The target was a DUF2158 domain-containing protein from Asticcacaulis, possibly one domain of the full protein. Its site lay mostly on beta strands, with some adjoining loops, and mixed charged, small polar and aromatic side chains.

Target sequence: MGFMIGDTVQLKSGGPSMTVNNVDLDDYVYCDWFDEHGDRHSDKFKGDLLQGAAPAQTAAEEPVPVATPSL

The binder was an antibody Fv, numbered sequentially along each chain rather than by an antibody scheme.

Starting sequences: VH: EVKLEESGGGLVQPGGSMKLSCVASRFDFRRTIFNWVRQSPEKGLEWVAQIYGGTQPTATHYAESVKGRFTISRDDSKSSVYLQMNNLRAEDTGIYYCTGNEFMNWGQGTLVTVSA VL: DIVMTQAAPSVPVTPGESVSISCRSSKSLVDNAGFTWLYWFLQRPGQSPQLLIYRASNRHSGVPDRFSGSGSGTAFTLRISRVEAEDVGVYYCMQSQKLPFTFGAGTKLELK

Predicted structure:
Amino acid sequence: MGFMIGDTVQLKSGGPSMTVNNVDLDDYVYCDWFDEHGDRHSDKFKGDLLQGAAPAQTAAEEPVPVATPSL
Amino acid sequence: EVKLEESGGGLVQPGGSMKLSCVASRFDFRRTIFNWVRQSPEKGLEWVAQIYGGTQPTATHYAESVKGRFTISRDDSKSSVYLQMNNLRAEDTGIYYCTGNEFMNWGQGTLVTVSA
Amino acid sequence: DIVMTQAAPSVPVTPGESVSISCRSSKSLVDNAGFTWLYWFLQRPGQSPQLLIYRASNRHSGVPDRFSGSGSGTAFTLRISRVEAEDVGVYYCMQSQKLPFTFGAGTKLELK
């Protein structure tokens, strides 16, 4: 897969938008992203598990409080 | 050398609106994540918003103090990042910086003054 | 929100001396893979911030080797050896481990 540093990617199975921060010789793609609580995570994935990010919400938090009508 | 240049600041009344622009040159713009950071004497440096690269619309994140009032956007064809600011308050006064490449590059800043 | 604390608002220095600037975070800045998301910036008078150190200890391209960052978890130090006149300004730490990103209040390096 032809991912480059700076690409925004997502697992083919779904999940958050991630930034590619390195690609090694074994076709591992190193990514970082923010989870639903706003915490940063890093991991690596085989390129075949990734796709370019679809339009998705990756905001640190939903803007609504716990008791919001959008439940 | 990469370059960021902000524009669009000025004086505005509380409740008003303003749109800031940031023109990027010599960036790999489509892949670059951009952030807006503001600075005031009262609050110091304060992160405001972030926009991811990739196929639009991309992921965005906002500081709680600006959610619902500010919208970050980008136009890849113009190598530009924008910050639409609505319902402005006195506490939004400050110098607004556009920054990219994991905070490696900063523009010169544009001053926003919210005053009656 | 993660609070970033720079306890010293200013540090006086004589050119040629070495100084250390401290920063503490209210929570660990280490992610699941062991990366520490701590940055140091210098803002010279009348200028925008410029990056010095990323991920706690990595010097940004073009930053002199007399600048070094250290620390992990919640306590961090920026060391400046052989301070030069152009190092005068305000030094800020920032974290990007957790949204929202947050900055310290700054430590002003002053010539005495």

All structures and changes in binding described here were predicted, and none was measured. At the start, the heavy-chain loops met target Met4, Gly6, Asp7, Thr8 and Thr19, while the light-chain loops met target Phe34 and the stretch from His37 to Ser42. Each mutant was made from and compared with the best design so far, called the reference.

Light-chain Lys98Leu with Leu99Val was inferior by the score. In CDR-L3, Lys98 had formed a salt bridge with target Asp39 and a hydrogen bond to the target His37 backbone, while Leu99 lay against target Phe34 and Gly38. Leucine cannot replace those polar contacts and valine has less reach, but the mutant gave no reliable pose, and either edit could have been responsible.

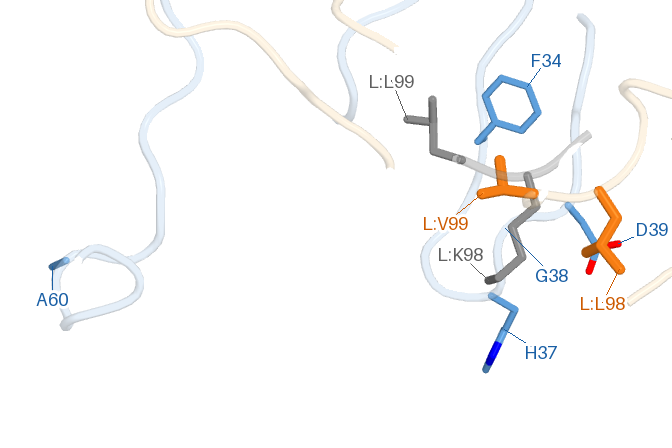
Light-chain Lys98Leu and Leu99Val near target Phe34, His37, Gly38 and Asp39, with old side chains gray, new ones orange and target residues blue. The close-ups each come from a single predicted structure, whose polar contacts are dashed; only those that persist from model to model count as bonds in the text.

Heavy-chain Tyr52Glu, combined with light-chain Leu99Val and Phe101Glu, greatly reduced predicted binding. Tyr52 had only grazed the target, but both light-chain residues had packed on target Phe34. Two new carboxylates near that ring plausibly suited it poorly, although the complex was too uncertain to show this.

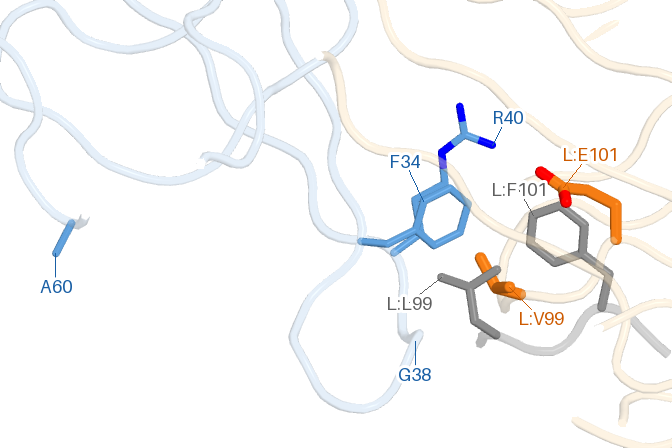
Light-chain Leu99Val and Phe101Glu with target Phe34, Gly38 and Arg40.

Light-chain Asn32Leu alone was inferior by the score. This CDR-L1 asparagine had rested on target His41 and hydrogen-bonded to the target Ser42 backbone. No dependable pose emerged, but a hydrophobic side chain probably fitted badly beside these polar groups.

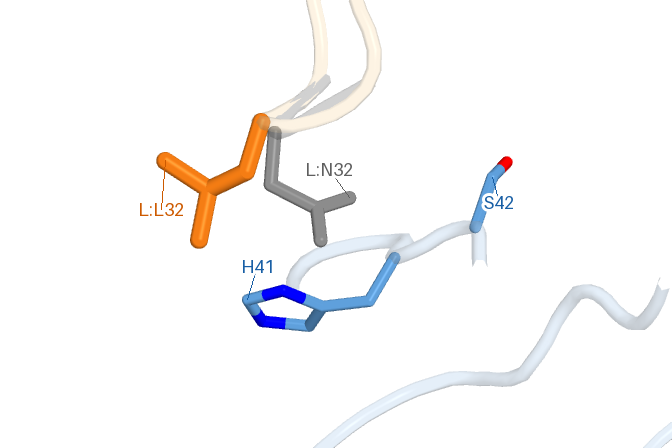
Light-chain Asn32Leu, laid onto the reference pose, beside target His41 and Ser42.

With light-chain Asp31Gln, predicted binding was reduced. Asp31 had hydrogen-bonded to target Ser42. Glutamine can also form hydrogen bonds, so its extra length or lack of charge may have mattered, though the mutant could not be placed with confidence.

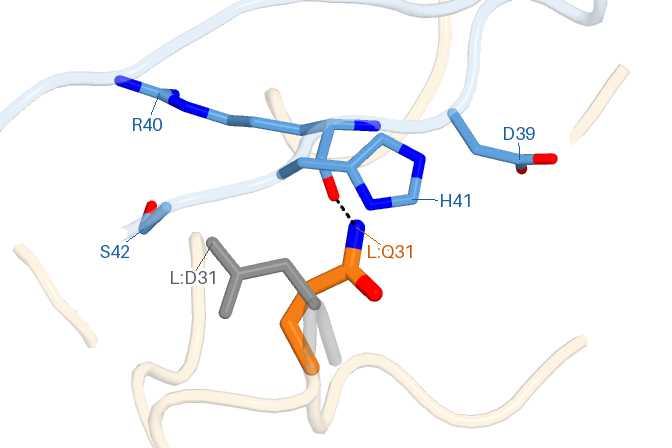
Light-chain Asp31Gln near target Arg40, His41 and Ser42.

The light-chain pair Gln97Leu and Leu99Ile scored as inferior to the reference. Gln97 had held the backbone of target Arg40 through both its own backbone and its side chain. Leucine lacks the amide for the second bond, and isoleucine changes the shape offered to target Phe34. The pose was unresolved, and the two effects could not be separated.

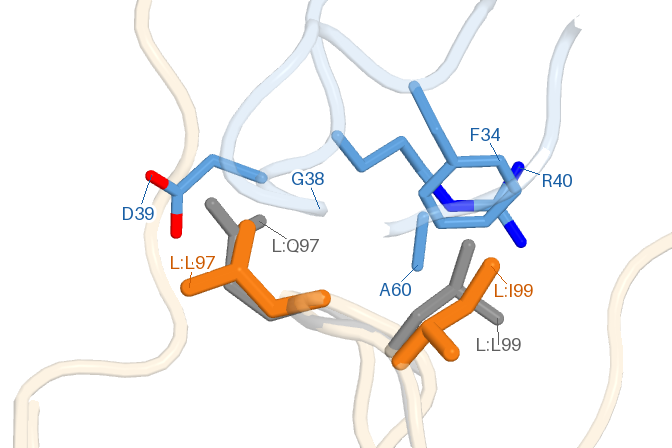
Light-chain Gln97Leu and Leu99Ile, laid onto the reference pose, with target Phe34, Gly38 and Arg40.

Heavy-chain Tyr52Trp improved predicted binding and became the reference. In CDR-H2, tyrosine had made only glancing contact with target Thr8, Ser17, Met18, Thr19 and Phe34. In a shifted pose, tryptophan packed against all of them and against target Trp33. The broader indole ring appears to have filled space that tyrosine left open over the strands.

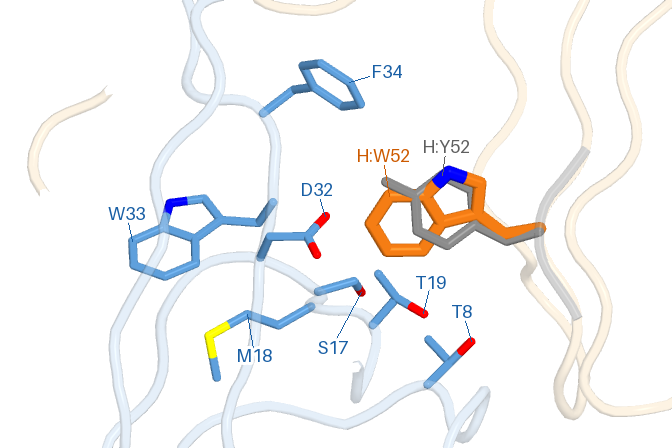
Heavy-chain Tyr52Trp, with the old binder laid onto the new pose, among target Thr8, Ser17, Met18, Thr19, Trp33 and Phe34.

Heavy-chain Arg31Asn with light-chain Gln97Glu was far inferior by the score. Arg31, in CDR-H1, had lain along target Met4, Gly6 and Asp7 and formed a salt bridge with the aspartate. Asparagine is short and neutral, while glutamate at light-chain 97 gives up the amide's hydrogen-bond donor near acidic target Asp39. Both were plausible costs, with no trustworthy pose to decide between them.

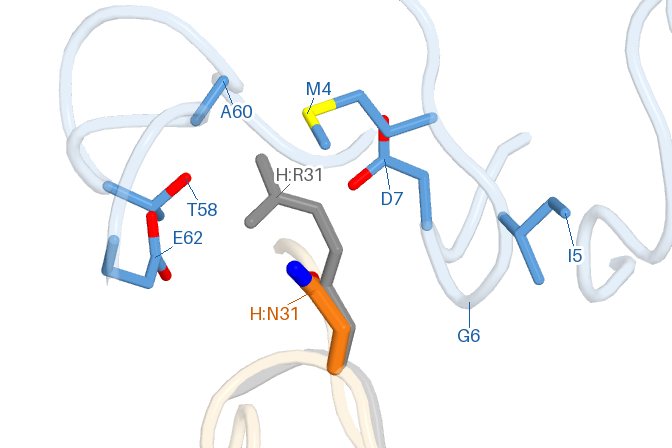
Heavy-chain Arg31Asn, laid onto the reference pose, near target Met4, Gly6 and Asp7.

Heavy-chain Thr55Ser together with light-chain Leu99Phe was superior by the score, and both edits were carried forward. The pose shifted, and Ser55 brushed target Ala53, Pro55 and Ala56, where threonine had made no steady contact. Phe99 kept leucine's packing on target Phe34 and Gly38 and its backbone hydrogen bond to Gly38. An aromatic partner may suit target Phe34 better, but neither edit was tested alone.

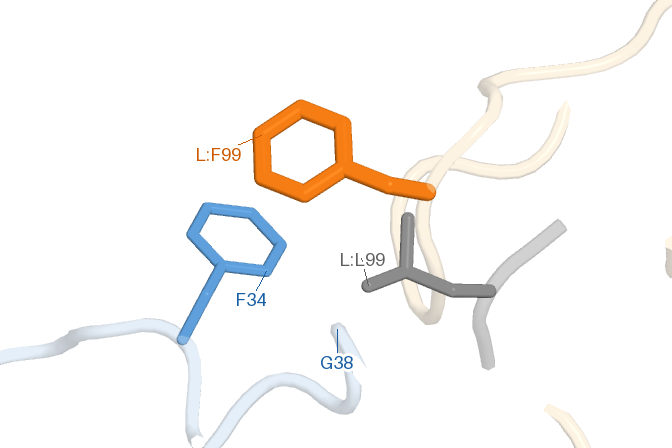
Light-chain Leu99Phe with target Phe34 and Gly38.

Light-chain Phe99Ala sharply reduced predicted binding, and no convincing pose remained. Alanine could in principle still make the backbone bond to target Gly38, so the loss pointed to the side chain. A methyl group was presumably too small to cover target Phe34 and Gly38.

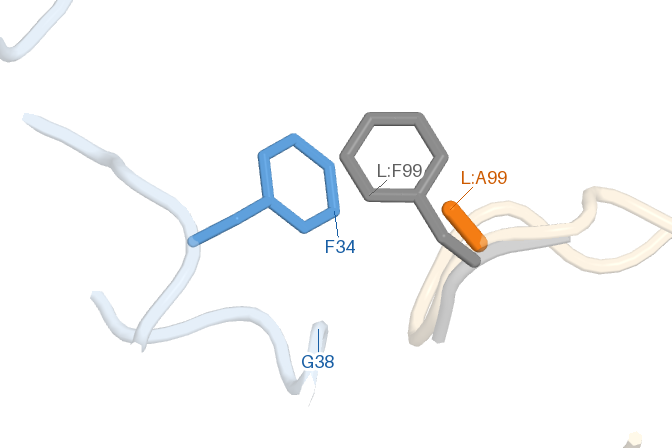
Light-chain Phe99Ala, laid onto the reference pose, opposite target Phe34 and Gly38.

The heavy-chain Pro57Arg mutant was inferior by the score. Pro57 had made a backbone hydrogen bond with target Ala56, whereas arginine found no stable contact and the pose moved. Since arginine has the same carbonyl, proline's contribution may have been to hold CDR-H2 in a suitable shape.

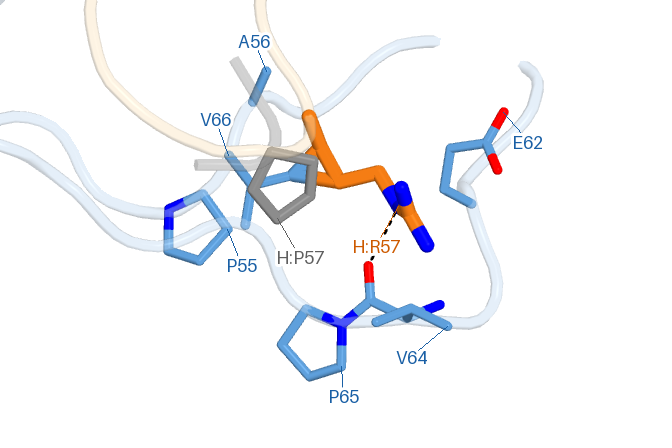
Heavy-chain Pro57Arg near target Pro55 and Ala56.

Predicted binding was much reduced by heavy-chain Ser55Glu with light-chain Phe99Leu and Phe101Ala. Both rings had packed on target Phe34, and the serine had lightly touched the loop around target Pro55. Thinning the cover on Phe34 was a likely cost, but the added charge could also have contributed, and the modelled arrangement was unreliable.

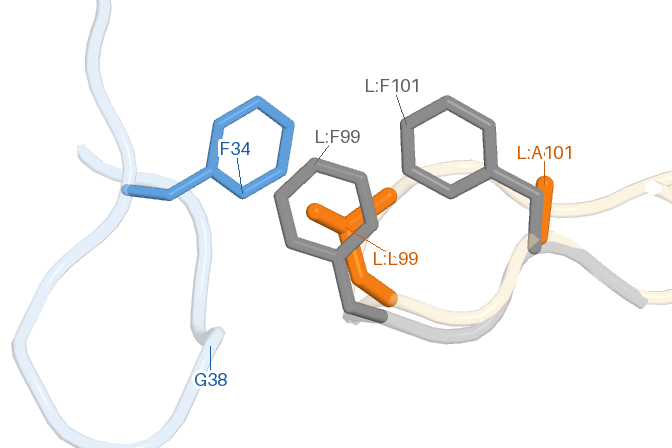
Light-chain Phe99Leu and Phe101Ala, laid onto the reference pose, with target Phe34 and Gly38.

Light-chain Trp37Lys proved far inferior by the score. The CDR-L1 tryptophan had packed on target Arg40, and an indole face is a good partner for a guanidinium group. Lysine removed that face and would bring a like charge close, a reasonable explanation that the uncertain pose could not confirm.

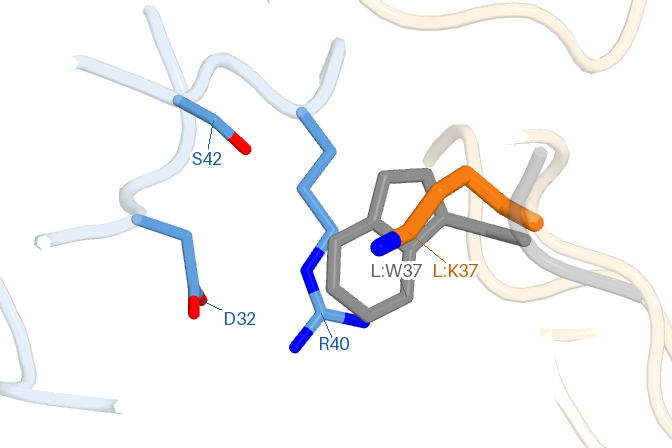
Light-chain Trp37Lys, laid onto the reference pose, near target Asp32, Arg40 and Ser42.

Light-chain Asn32Ser, Ala33Gly and Ser96Gly together improved predicted binding, making this mutant the reference. Ser32 gave up asparagine's bond to the target Ser42 backbone but hydrogen-bonded to target His41 and still packed on it. Gly33 exchanged alanine's packing on target Ser42 for a backbone-to-backbone hydrogen bond. Gly96 kept the backbone bond to target Arg40 while losing serine's side-chain bond.

Nearby, light-chain Asp31 gained contact with target His41 and a bond to the target Ser42 backbone, and light-chain Trp37 reached target Asp32. Smaller residues may have let the loops settle closer to the strand, though the credit belonged to the set.

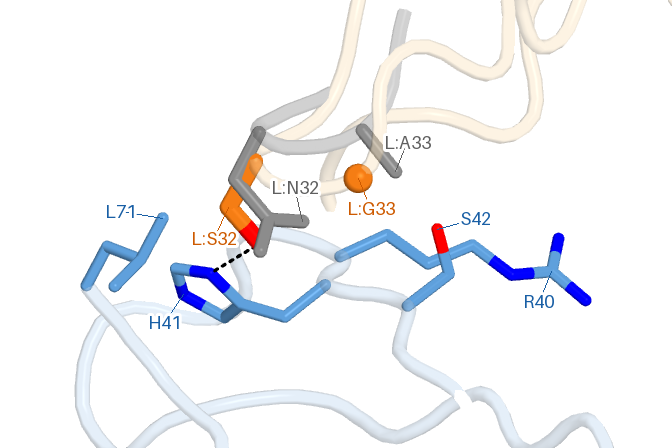
Light-chain Asn32Ser and Ala33Gly beside target Arg40, His41 and Ser42.

Heavy-chain Arg31Phe with light-chain Trp37Gln and Phe99Tyr left predicted binding far below that of the reference. Phe31 packed on target Ala54, abandoning arginine's contacts around target Asp7. Gln37 touched and hydrogen-bonded to target Arg40 but no longer met target Asp32, while Tyr99 kept phenylalanine's contacts.

In the shifted pose, the heavy chain lost its packing on target Thr19 and its backbone bond to target Thr8, and heavy-chain Glu102 came close to the like-charged target Asp32. New light-chain contacts with target Arg40 apparently did not compensate.

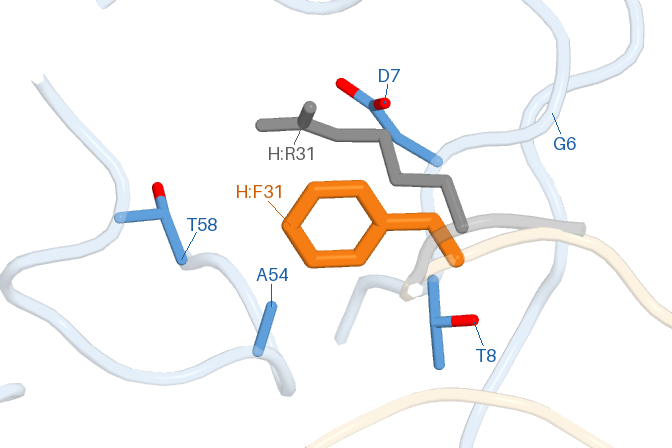
Heavy-chain Arg31Phe, with the old binder laid onto the new pose, near target Gly6, Asp7, Thr8 and Ala54.

With light-chain Phe35Tyr and Gly96Leu, predicted binding was essentially unchanged, and the reference stayed. Tyr35 still packed on target Ser42, and Leu96 kept the backbone bond to target Arg40. However, heavy-chain Glu102 lost its salt bridge to that arginine, and light-chain Asp31 and Trp37 lost their contacts with the target Ser42 backbone and target Asp32, respectively. The contacts did not explain why this cost so little.

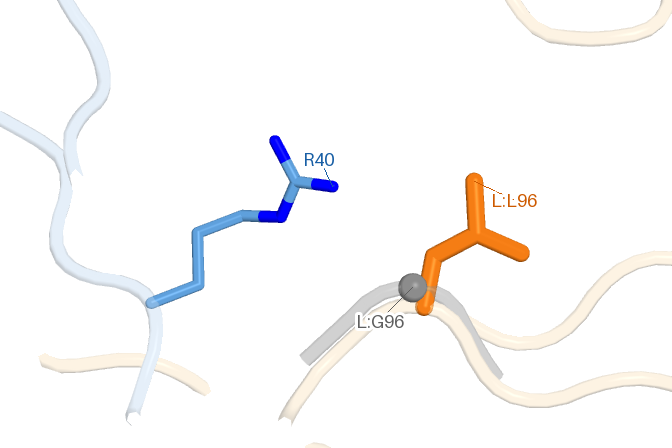
Light-chain Gly96Leu beside target Arg40.

Light-chain Phe101Pro was far inferior by the score. Phenylalanine had packed on target Phe34, whereas proline made no lasting contact. The binder shifted, losing heavy-chain packing on target Met4 and Thr19 and bringing heavy-chain Glu102 near target Asp32, although light-chain Tyr39 gained a bond to target Arg40. The missing ring, or proline's constraint on CDR-L3, probably unsettled both chains.

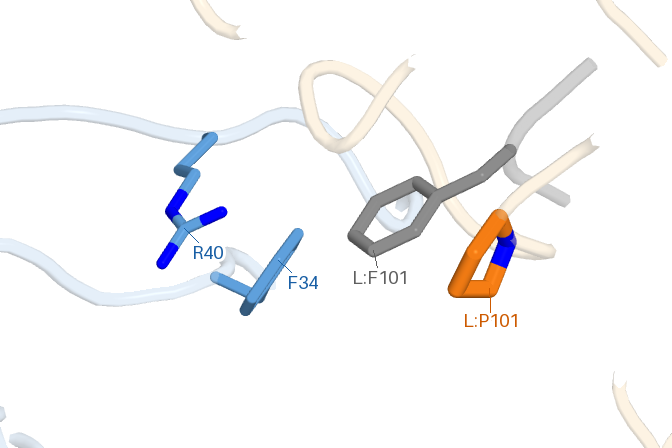
Light-chain Phe101Pro with target Phe34 and Arg40.

Heavy-chain Trp52Tyr with light-chain Asp31Leu and Phe99Leu greatly reduced predicted binding. Two edits restored smaller starting residues beside target Phe34, and Asp31Leu removed a carboxylate that had hydrogen-bonded to target Ser42. The result agreed with earlier mutants at these positions, but there was no credible pose, and the cost could not be divided among the edits.

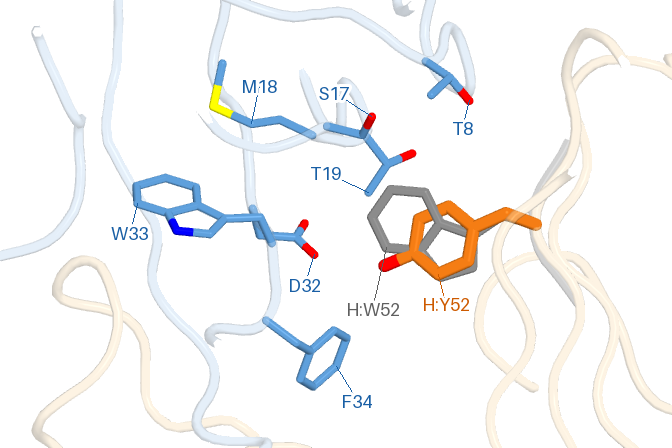
Heavy-chain Trp52Tyr, laid onto the reference pose, among target Thr8, Ser17, Met18, Thr19 and Phe34.

Heavy-chain Arg31His on its own was far inferior by the score. Arginine's packing and salt bridge gave way to faint contact with target Gly6, Asp7, Val66 and Ala67. As the pose moved, heavy-chain Trp52 left target Thr8 and heavy-chain Pro57 lost its bond to target Ala56. Histidine is shorter and mostly neutral, which suggested that this position needed reach and positive charge, both also lacking in asparagine and phenylalanine.

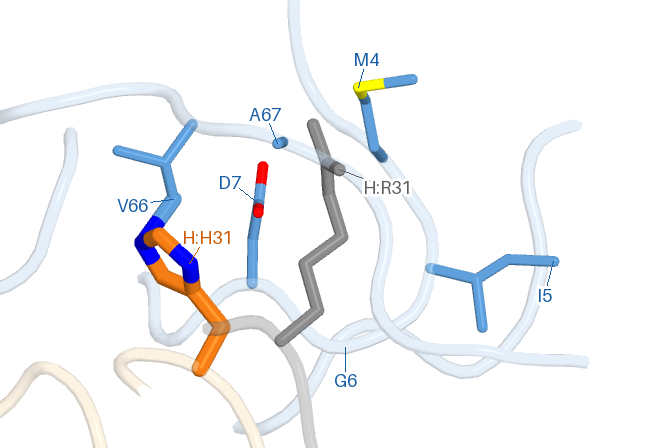
Heavy-chain Arg31His near target Met4, Gly6, Asp7, Val66 and Ala67.

The best design overall carried heavy-chain Tyr52Trp and Thr55Ser with light-chain Asn32Ser, Ala33Gly, Ser96Gly and Leu99Phe. It was far superior to the start by the score, and its predicted interface was of moderate confidence.

Final sequences: VH: EVKLEESGGGLVQPGGSMKLSCVASRFDFRRTIFNWVRQSPEKGLEWVAQIWGGSQPTATHYAESVKGRFTISRDDSKSSVYLQMNNLRAEDTGIYYCTGNEFMNWGQGTLVTVSA VL: DIVMTQAAPSVPVTPGESVSISCRSSKSLVDSGGFTWLYWFLQRPGQSPQLLIYRASNRHSGVPDRFSGSGSGTAFTLRISRVEAEDVGVYYCMQGQKFPFTFGAGTKLELK

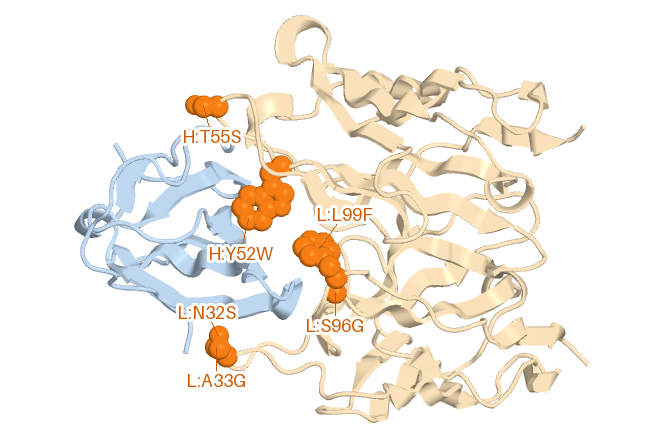
The whole final complex, with the target pale blue, the binder pale orange and side chains that differ from the start as orange spheres.

On this target, the predictions favored large aromatic side chains around target Phe34: tryptophan at heavy-chain 52, which also covered target Thr8 and Ser17 to Thr19, and phenylalanine at light-chain 99 and 101. They favored arginine at heavy-chain 31 for target Asp7, tryptophan at light-chain 37 against target Arg40, and proline at heavy-chain 57 beside target Ala56.

Along target His37 to Ser42, the preferred pattern was backbone hydrogen bonding supported by short polar or tiny residues, namely light-chain Asp31, Ser32 and Gly33. Light-chain Gln97 and Lys98 made useful-looking bonds there, but were only changed alongside other edits, and light-chain 35 and 96 tolerated larger residues in one joint test. The predictions argued against shrinking the rings around target Phe34, removing the positive charge facing target Asp7, placing lysine beside target Arg40, and putting longer or hydrophobic side chains at light-chain 31 and 32.